Mutating a nanobody against a bacterial YhcH/YjgK/YiaL family protein

The starting design is a nanobody of 125 residues: QVQLVESGGGSVQAGGSLRLSCAASGKISSIDAMGWFRQAPGKEREGVAALIVDTGPPYYADSVKGRFTVSLDNAKNTVYLQMNSLKPEDTALYYCAANYRAGSFALETEYYYYWGQGTQVTVSA

Its target is a bacterial YhcH/YjgK/YiaL family protein: MIIDNLKNAKLYYNLNDRMARAFKFLDERDLAKLEVGKHEIEVDNIYASVEEYQTKPKEEGRWEGHRKYLDIQYMIKGQELMGCTDLAGMKVIEEYSQEKDILFLEGEGNFFTIKAGNFAIFMPQDIHMPCRAVDQAESVKKVVVKVKL

Co-folded model of the target and the binder:
Amino acid sequence: MIIDNLKNAKLYYNLNDRMARAFKFLDERDLAKLEVGKHEIEVDNIYASVEEYQTKPKEEGRWEGHRKYLDIQYMIKGQELMGCTDLAGMKVIEEYSQEKDILFLEGEGNFFTIKAGNFAIFMPQDIHMPCRAVDQAESVKKVVVKVKL
Amino acid sequence: QVQLVESGGGSVQAGGSLRLSCAASGKISSIDAMGWFRQAPGKEREGVAALIVDTGPPYYADSVKGRFTVSLDNAKNTVYLQMNSLKPEDTALYYCAANYRAGSFALETEYYYYWGQGTQVTVSA
Repeated sequence: MIIDNLKNAKLYYNLNDRMARAFKFLDERDLAKLEVGKHEIEVDNIYASVEEYQTKPKEEGRWEGHRKYLDIQYMIKGQELMGCTDLAGMKVIEEYSQEKDILFLEGEGNFFTIKAGNFAIFMPQDIHMPCRAVDQAESVKKVVVKVKL
Repeated sequence: QVQLVESGGGSVQAGGSLRLSCAASGKISSIDAMGWFRQAPGKEREGVAALIVDTGPPYYADSVKGRFTVSLDNAKNTVYLQMNSLKPEDTALYYCAANYRAGSFALETEYYYYWGQGTQVTVSA
């Protein structure tokens, strides 16, 4: 898991060219005006999902993992808690779906507040639980950039 | 796990009405969105109506606006689709779907994780 401000995104460009392209997509736009929905950045390899929702208590969340794509989760407006842990000590409760690139797990992990202007990077080994309320439910706008490994 | 069971399908003449029900069971506390989808013979599955639990107005496909109404009974974890002024073009297998988080993809099939088995609606001319 990496947490940083978008102004520091170039520190992560050398992870691969697709991450550099993903961060340039975020830098080159007025994200507050970006339409909710799916945006193709590179067909089959990079897409962005722009979402608006209310955060919910940690107790209502589920731990998730991915195998094909990593996540760059950038907070456009508001804030949320994002949990992160490794696979060790986790129990798989729903097996990996090839179609959805997701599995669900239960267990424990650490939670971090992600505020507007910041992002979190989740690699495939980073089991995470996003969309959690800091104190009480609040509205957020977030973009999740999926980058194929 | 979440299970979805549809009911209320059947045959009706054009201009008639049907009400579909979808009961959700299992780990439903994690479900934030529920919707109705349909697949006519030879066509791709398409979104019909959806709602986000506890927020905002429902979403409708343009082809059903003003004729169909989606609603949720939170106490029974059941979503309904009231279908009025039915047309032969509404003939399809109707699916209930649910997702573990709310999003603005309410009518997109690719964002729904849980699916029911479907219930047939047939509208005669």

Every structure and binding outcome here is computed, not measured. Numbering runs sequentially along each chain and follows no antibody scheme.

The binder sits mainly on its CDR3 loop. Its Y100 and Y113 lie against target I102 and F104, its Y113 and Y114 hydrogen-bond to target E94, and its R101 forms a salt bridge with target E51. From CDR1, K27 and D32 pair with target E106 and K56, respectively. Each variant is made from, and compared with, the best design so far, the incumbent.

1. In short, what should we expect from S to Y at position 29 and D to S at position 32? Result: They are expected to diminish binding. Binder S29 only grazes target E60, while binder D32 pairs with target K56. Serine cannot keep that salt bridge, a plausible cost, but the variant has no reliable pose to check.

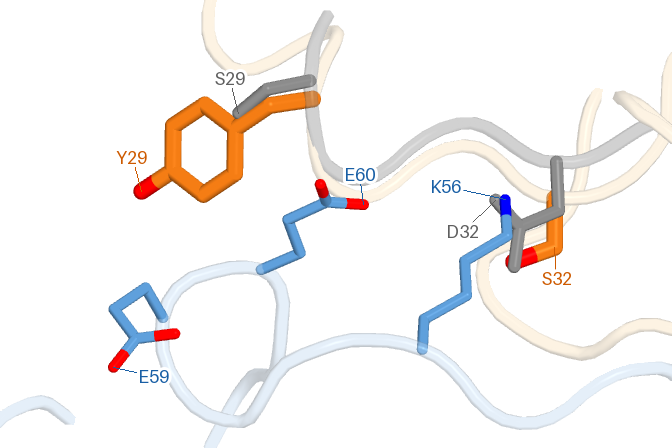
Binder positions 29 (S to Y) and 32 (D to S) near target K56, E59 and E60, with old side chains gray, new ones orange and target residues blue. These views use one predicted model apiece and draw its polar contacts as dashes; some don't hold up in repeat predictions, and the text doesn't count them.

2. Would binding be better or worse after R to E at position 101, A to D at 102, Y to F at 111 and Y to R at 114? Result: Worse, by prediction. The pose is uncertain, but charge suggests a reason: binder E101 would face the like-charged target E51, and binder R114 replaces a tyrosine that hydrogen-bonds to the positive target R62.

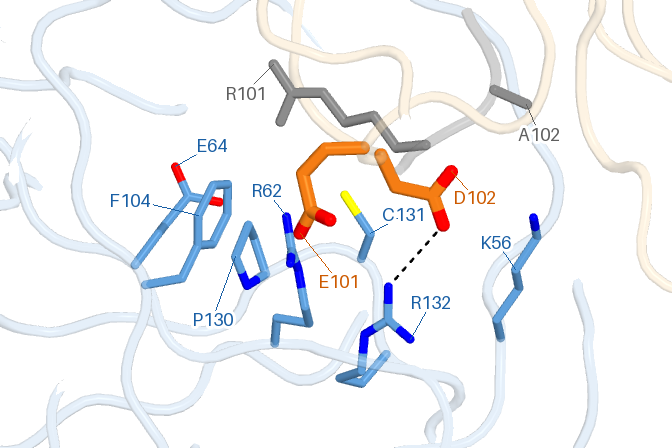
Binder positions 101 (R to E) and 102 (A to D) near target R62, E64 and C131.

3. How is the favourability of binding affected by R to P at position 101, G to P at 103, S to D at 104 and Y to W at 113? Result: It is predicted to fall steeply. No dependable pose emerges. The binder gives up the arginine that pairs with target E51, and two prolines may distort CDR3.

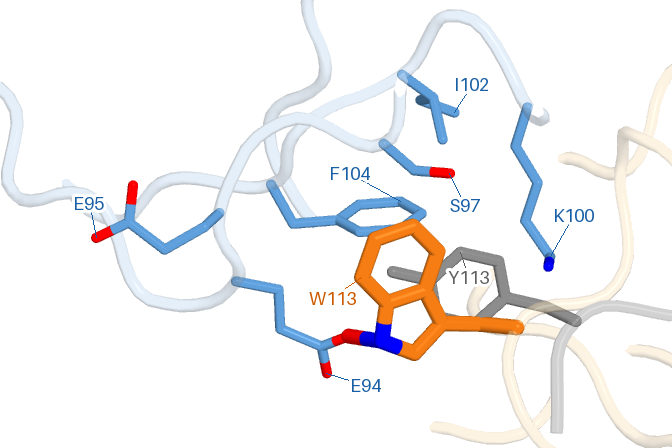
Binder position 113 (Y to W) near target E94, K100, I102 and F104.

4. How do Y to L at position 113 and Y to R at position 114 look for binding? Result: Poor; modelled binding deteriorates. Both binder tyrosines combine ring packing with a hydrogen bond to target E94. Losing that combination probably hurts, though their replacements cannot be placed with confidence.

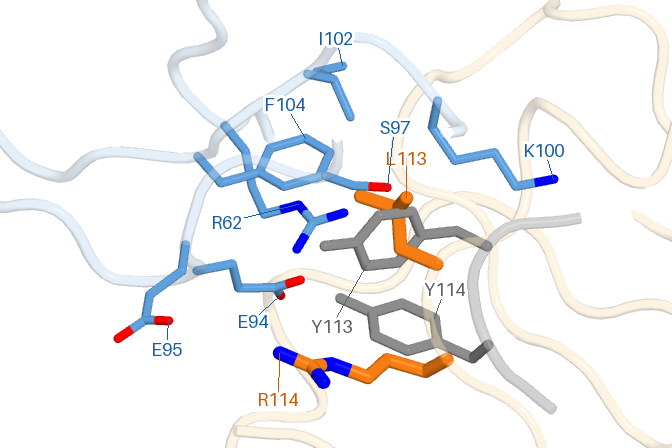
Binder positions 113 (Y to L) and 114 (Y to R) near target R62, E94 and F104.

5. Following D to Y at position 32, R to A at 101, Y to S at 111 and Y to I at 113, how does the variant compare? Result: It is predicted to bind worse than the incumbent. Its placement is unresolved. The charges that pair with target K56 and E51 vanish along with the ring against target I102 and F104, and any of these could matter.

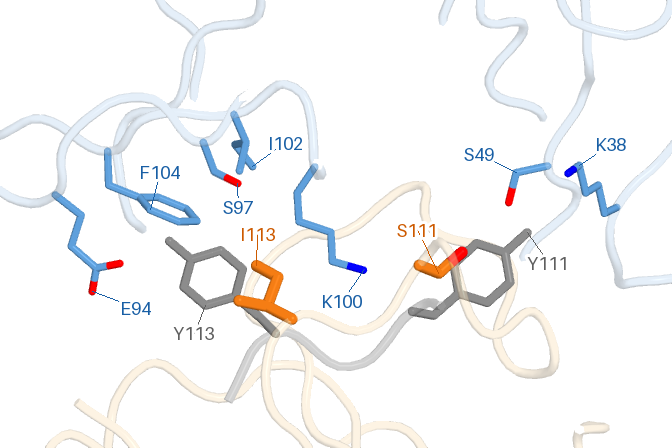
Binder positions 111 (Y to S) and 113 (Y to I) near target K38, S49, I102 and F104.

6. Does Y to N at position 111 strengthen the binder's hold? Result: No, computed binding stays roughly where it was. Binder Y111 merely brushes target K38 and S49, and asparagine makes no lasting contact. Binder F105 also stops resting on target E51. The ring at 111 seems dispensable, but the starting design remains the incumbent.

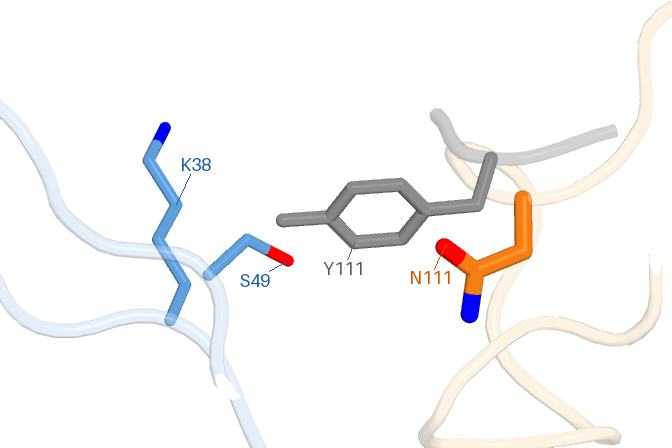
Binder position 111 (Y to N) near target K38 and S49.

7. Briefly, what is the effect of A to W at position 102, F to Q at 105, Y to Q at 112 and Y to K at 113? Result: Binding is expected to diminish greatly. With no trustworthy pose, we can only infer why. Three aromatic contact residues turn polar, binder K113 would bring positive charge beside target K100, and binder W102 may crowd target Y53.

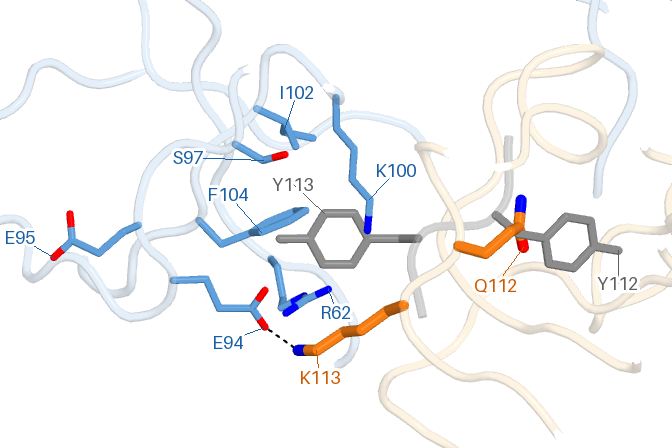
Binder positions 112 (Y to Q) and 113 (Y to K) near target E94, K100 and I102.

8. Is binding better or worse after R to K at position 101, F to H at 105, T to V at 109 and Y to E at 111? Result: Worse, the prediction says. Lysine keeps the charge that attracts target E51, though it has less reach than arginine. Four mutations and an unsettled pose leave the cause open.

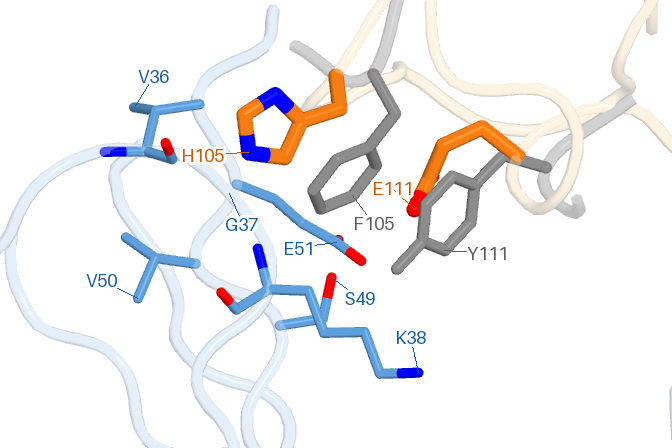
Binder positions 105 (F to H) and 111 (Y to E) near target G37, K38 and E51.

9. What happens to the favourability of binding with S to Y at position 29, S to F at 30, Y to W at 100 and A to P at 102? Result: It is computed to rise sharply. Binder Y29 now rests against target E60, and binder F30 against target R62. Binder W100 keeps the contact with target I102 and F104 and adds a hydrogen bond to target E64, a pairing that suits indole's broad face and NH donor. Binder P102 nestles against target Y53 and C131, where alanine only skimmed the former. Elsewhere, binder V53 and S104 gain hydrogen bonds to target K56 and E52. No mutation is isolated here, and all four pass into the new incumbent.

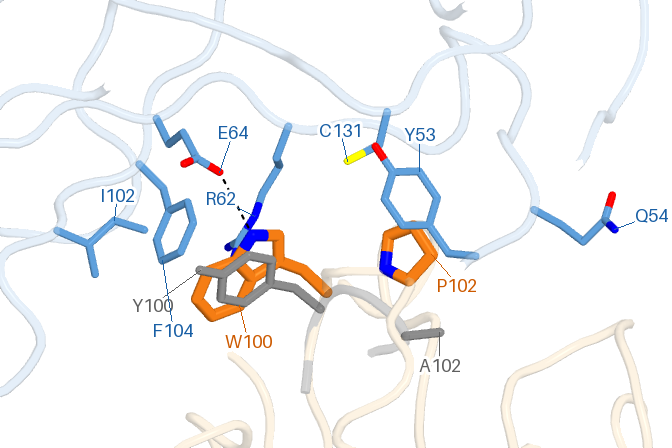
Binder positions 100 (Y to W) and 102 (A to P) near target Y53, E64, F104 and C131.

10. What is the outlook for R to Y at position 101 and Y to I at position 114? Result: Very poor; predicted binding deteriorates badly. The variant finds no convincing pose. Tyrosine cannot form the salt bridge to target E51, and isoleucine's side chain cannot hydrogen-bond to target R62 or E94, so lost polar contacts are a likely cause.

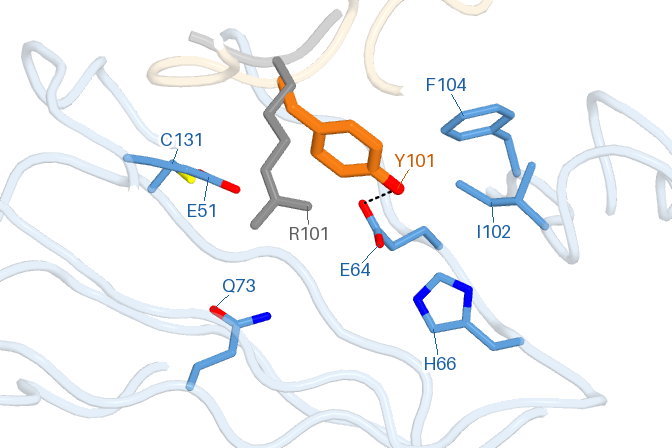
Binder position 101 (R to Y) near target E51, E64 and H66.

11. After G to L at position 103 and Y to W at position 113, how does the binder compare with the incumbent? Result: It is modelled to bind worse. Yet binder L103 gains packing against target E51, and binder W113 keeps the tyrosine's neighbours while reaching target S97 and hydrogen-bonding to target E94. These contacts do not explain the decline.

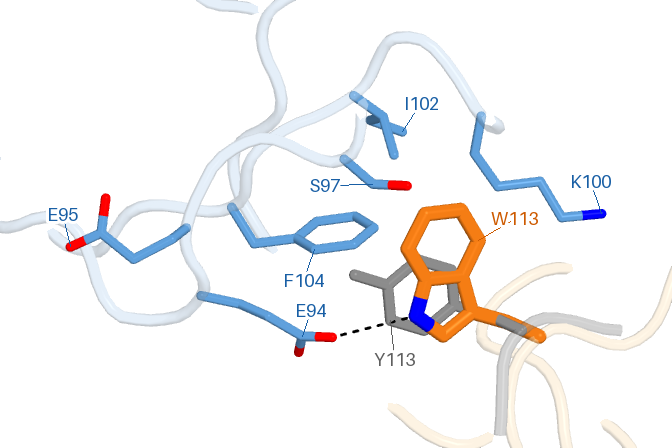
Binder position 113 (Y to W) near target E94, S97, K100 and F104.

12. Is the hold strengthened by W to Y at position 100, P to I at 102, F to W at 105 and Y to R at 113? Result: No, predicted binding gets far weaker. The new contacts cannot be read reliably. Binder Y100 may forfeit the hydrogen bond to target E64, binder I102 lacks proline's rigidity, and binder R113 may repel target K100.

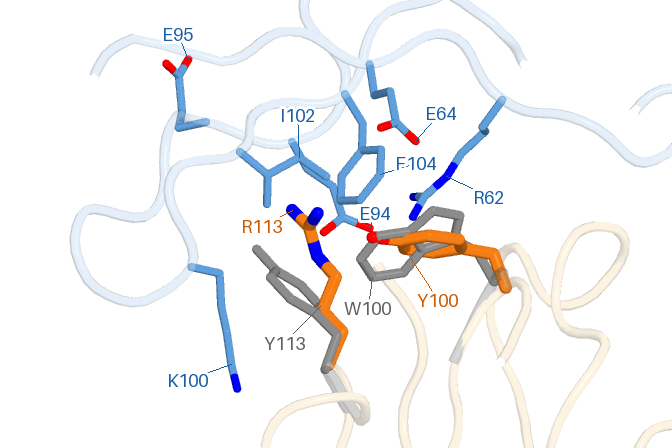
Binder positions 100 (W to Y) and 113 (Y to R), laid onto the earlier design's pose, near target E64, K100 and F104.

13. What should G to R at position 103 do? Result: It is expected to enhance binding. Glycine hardly reaches target E52 and Y53, whereas arginine lies along target E51 and forms a salt bridge with it. Leucine also reached that glutamate, so charge may be the difference, although that variant carried a second mutation. R103 joins the incumbent.

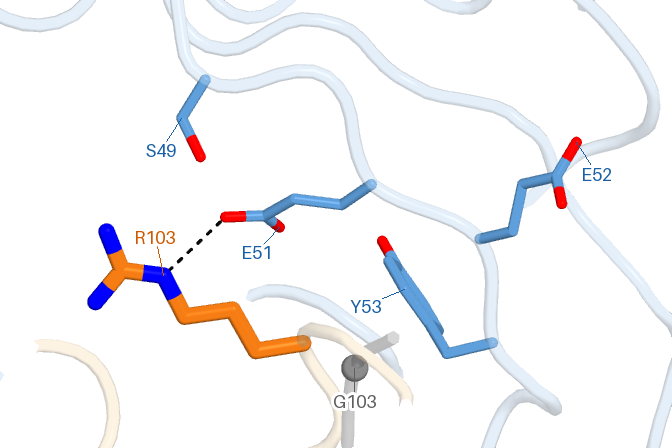
Binder position 103 (G to R) near target E51, E52 and Y53.

14. Would the binder do better or worse with I to R at position 52 and F to L at position 105? Result: Better, as modelled. Binder R52 lightly meets target E52 and Y53, which isoleucine did not, and may add electrostatic attraction. Binder F105 by now only grazes target E52, and leucine makes no stable contact. The benefit may be indirect, since binder Y29 gains packing against target R62 and binder S104 bonds backbone to backbone with target E52. Both mutations are carried forward.

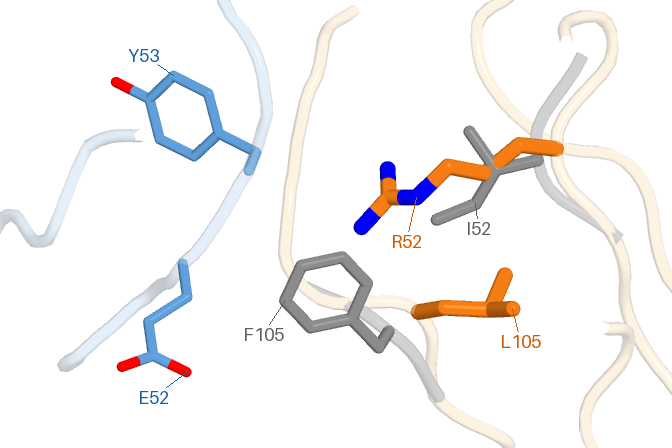
Binder positions 52 (I to R) and 105 (F to L) near target E52 and Y53.

15. How does the favourability of binding respond to F to W at position 30 and Y to M at position 113? Result: It is predicted to drop a long way. Binder W30 adds contacts with target E60 and I93, but binder M113 loses target I102. Also gone are binder K27's salt bridge to target E106, binder Y29's packing against target R62 and binder W100's hydrogen bond to target E64. New polar contacts elsewhere apparently fail to compensate, and either mutation could be responsible.

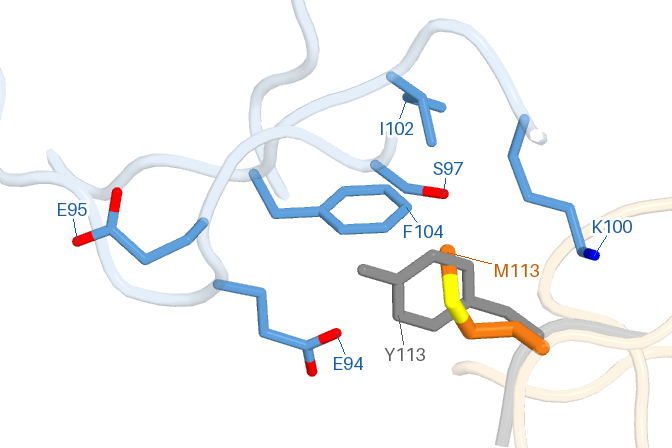
Binder position 113 (Y to M) near target K100, I102 and F104.

16. How does P to A at position 102 look for binding? Result: Very poor; computed binding deteriorates greatly. Proline fits against target Y53, K56 and C131, while alanine scarcely reaches Y53. Binder D32 and R101 pick up contacts, but binder Y112 loses its backbone hydrogen bond to target K100. This lone mutation isolates proline's value, which probably comes from both packing and a stiffer loop.

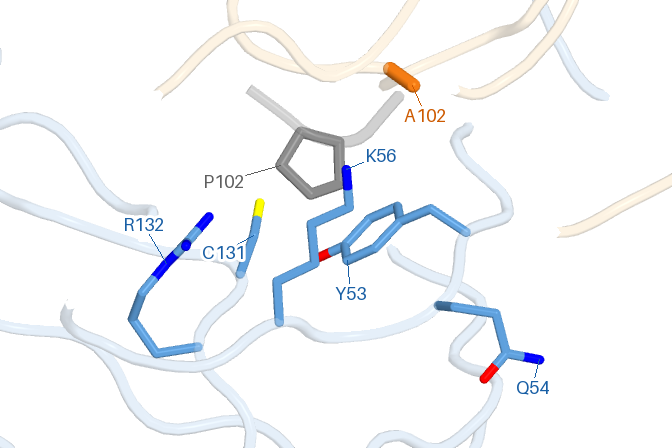
Binder position 102 (P to A) near target Y53, K56 and C131.

The best design overall is variant 14, carrying Y29, F30, R52, W100, P102, R103 and L105. Its interface is modelled with confidence, and it is predicted to bind far better than the start.

Its sequence is: QVQLVESGGGSVQAGGSLRLSCAASGKIYFIDAMGWFRQAPGKEREGVAALRVDTGPPYYADSVKGRFTVSLDNAKNTVYLQMNSLKPEDTALYYCAANWRPRSLALETEYYYYWGQGTQVTVSA

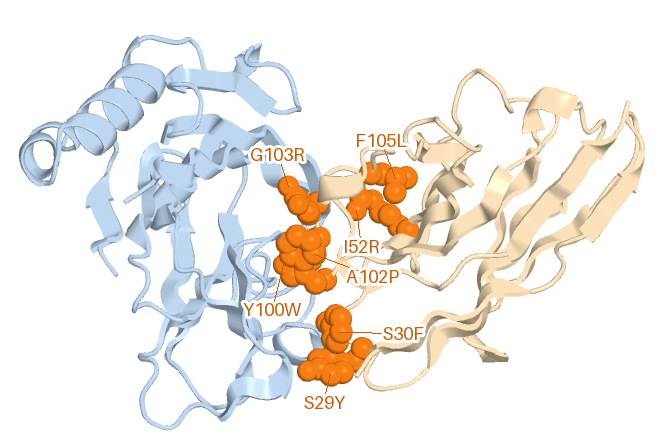
The whole final complex, with the target pale blue, the binder pale orange and side chains that differ from the start as orange spheres.

So what does this target want? The predictions favour proline at binder position 102, against target Y53, K56 and C131, and arginine at 103, against target E51. Each is supported by a single mutation. On the less direct evidence of combined mutations, they favour binder W100 and Y113 over the hydrophobic target I102 and F104, binder R101 beside target E51, and binder Y114 bonded to target R62 and E94. In CDR1, aromatics at 29 and 30 cover target E60 and R62, flanked by the salt bridges of binder K27 and D32. Binder positions 105 and 111 seem not to need their rings.

The predictions argue against trimming binder P102 to alanine. They also discourage replacing binder D32, R101, Y113 or Y114, since every variant that does so fares worse, though always with other mutations alongside.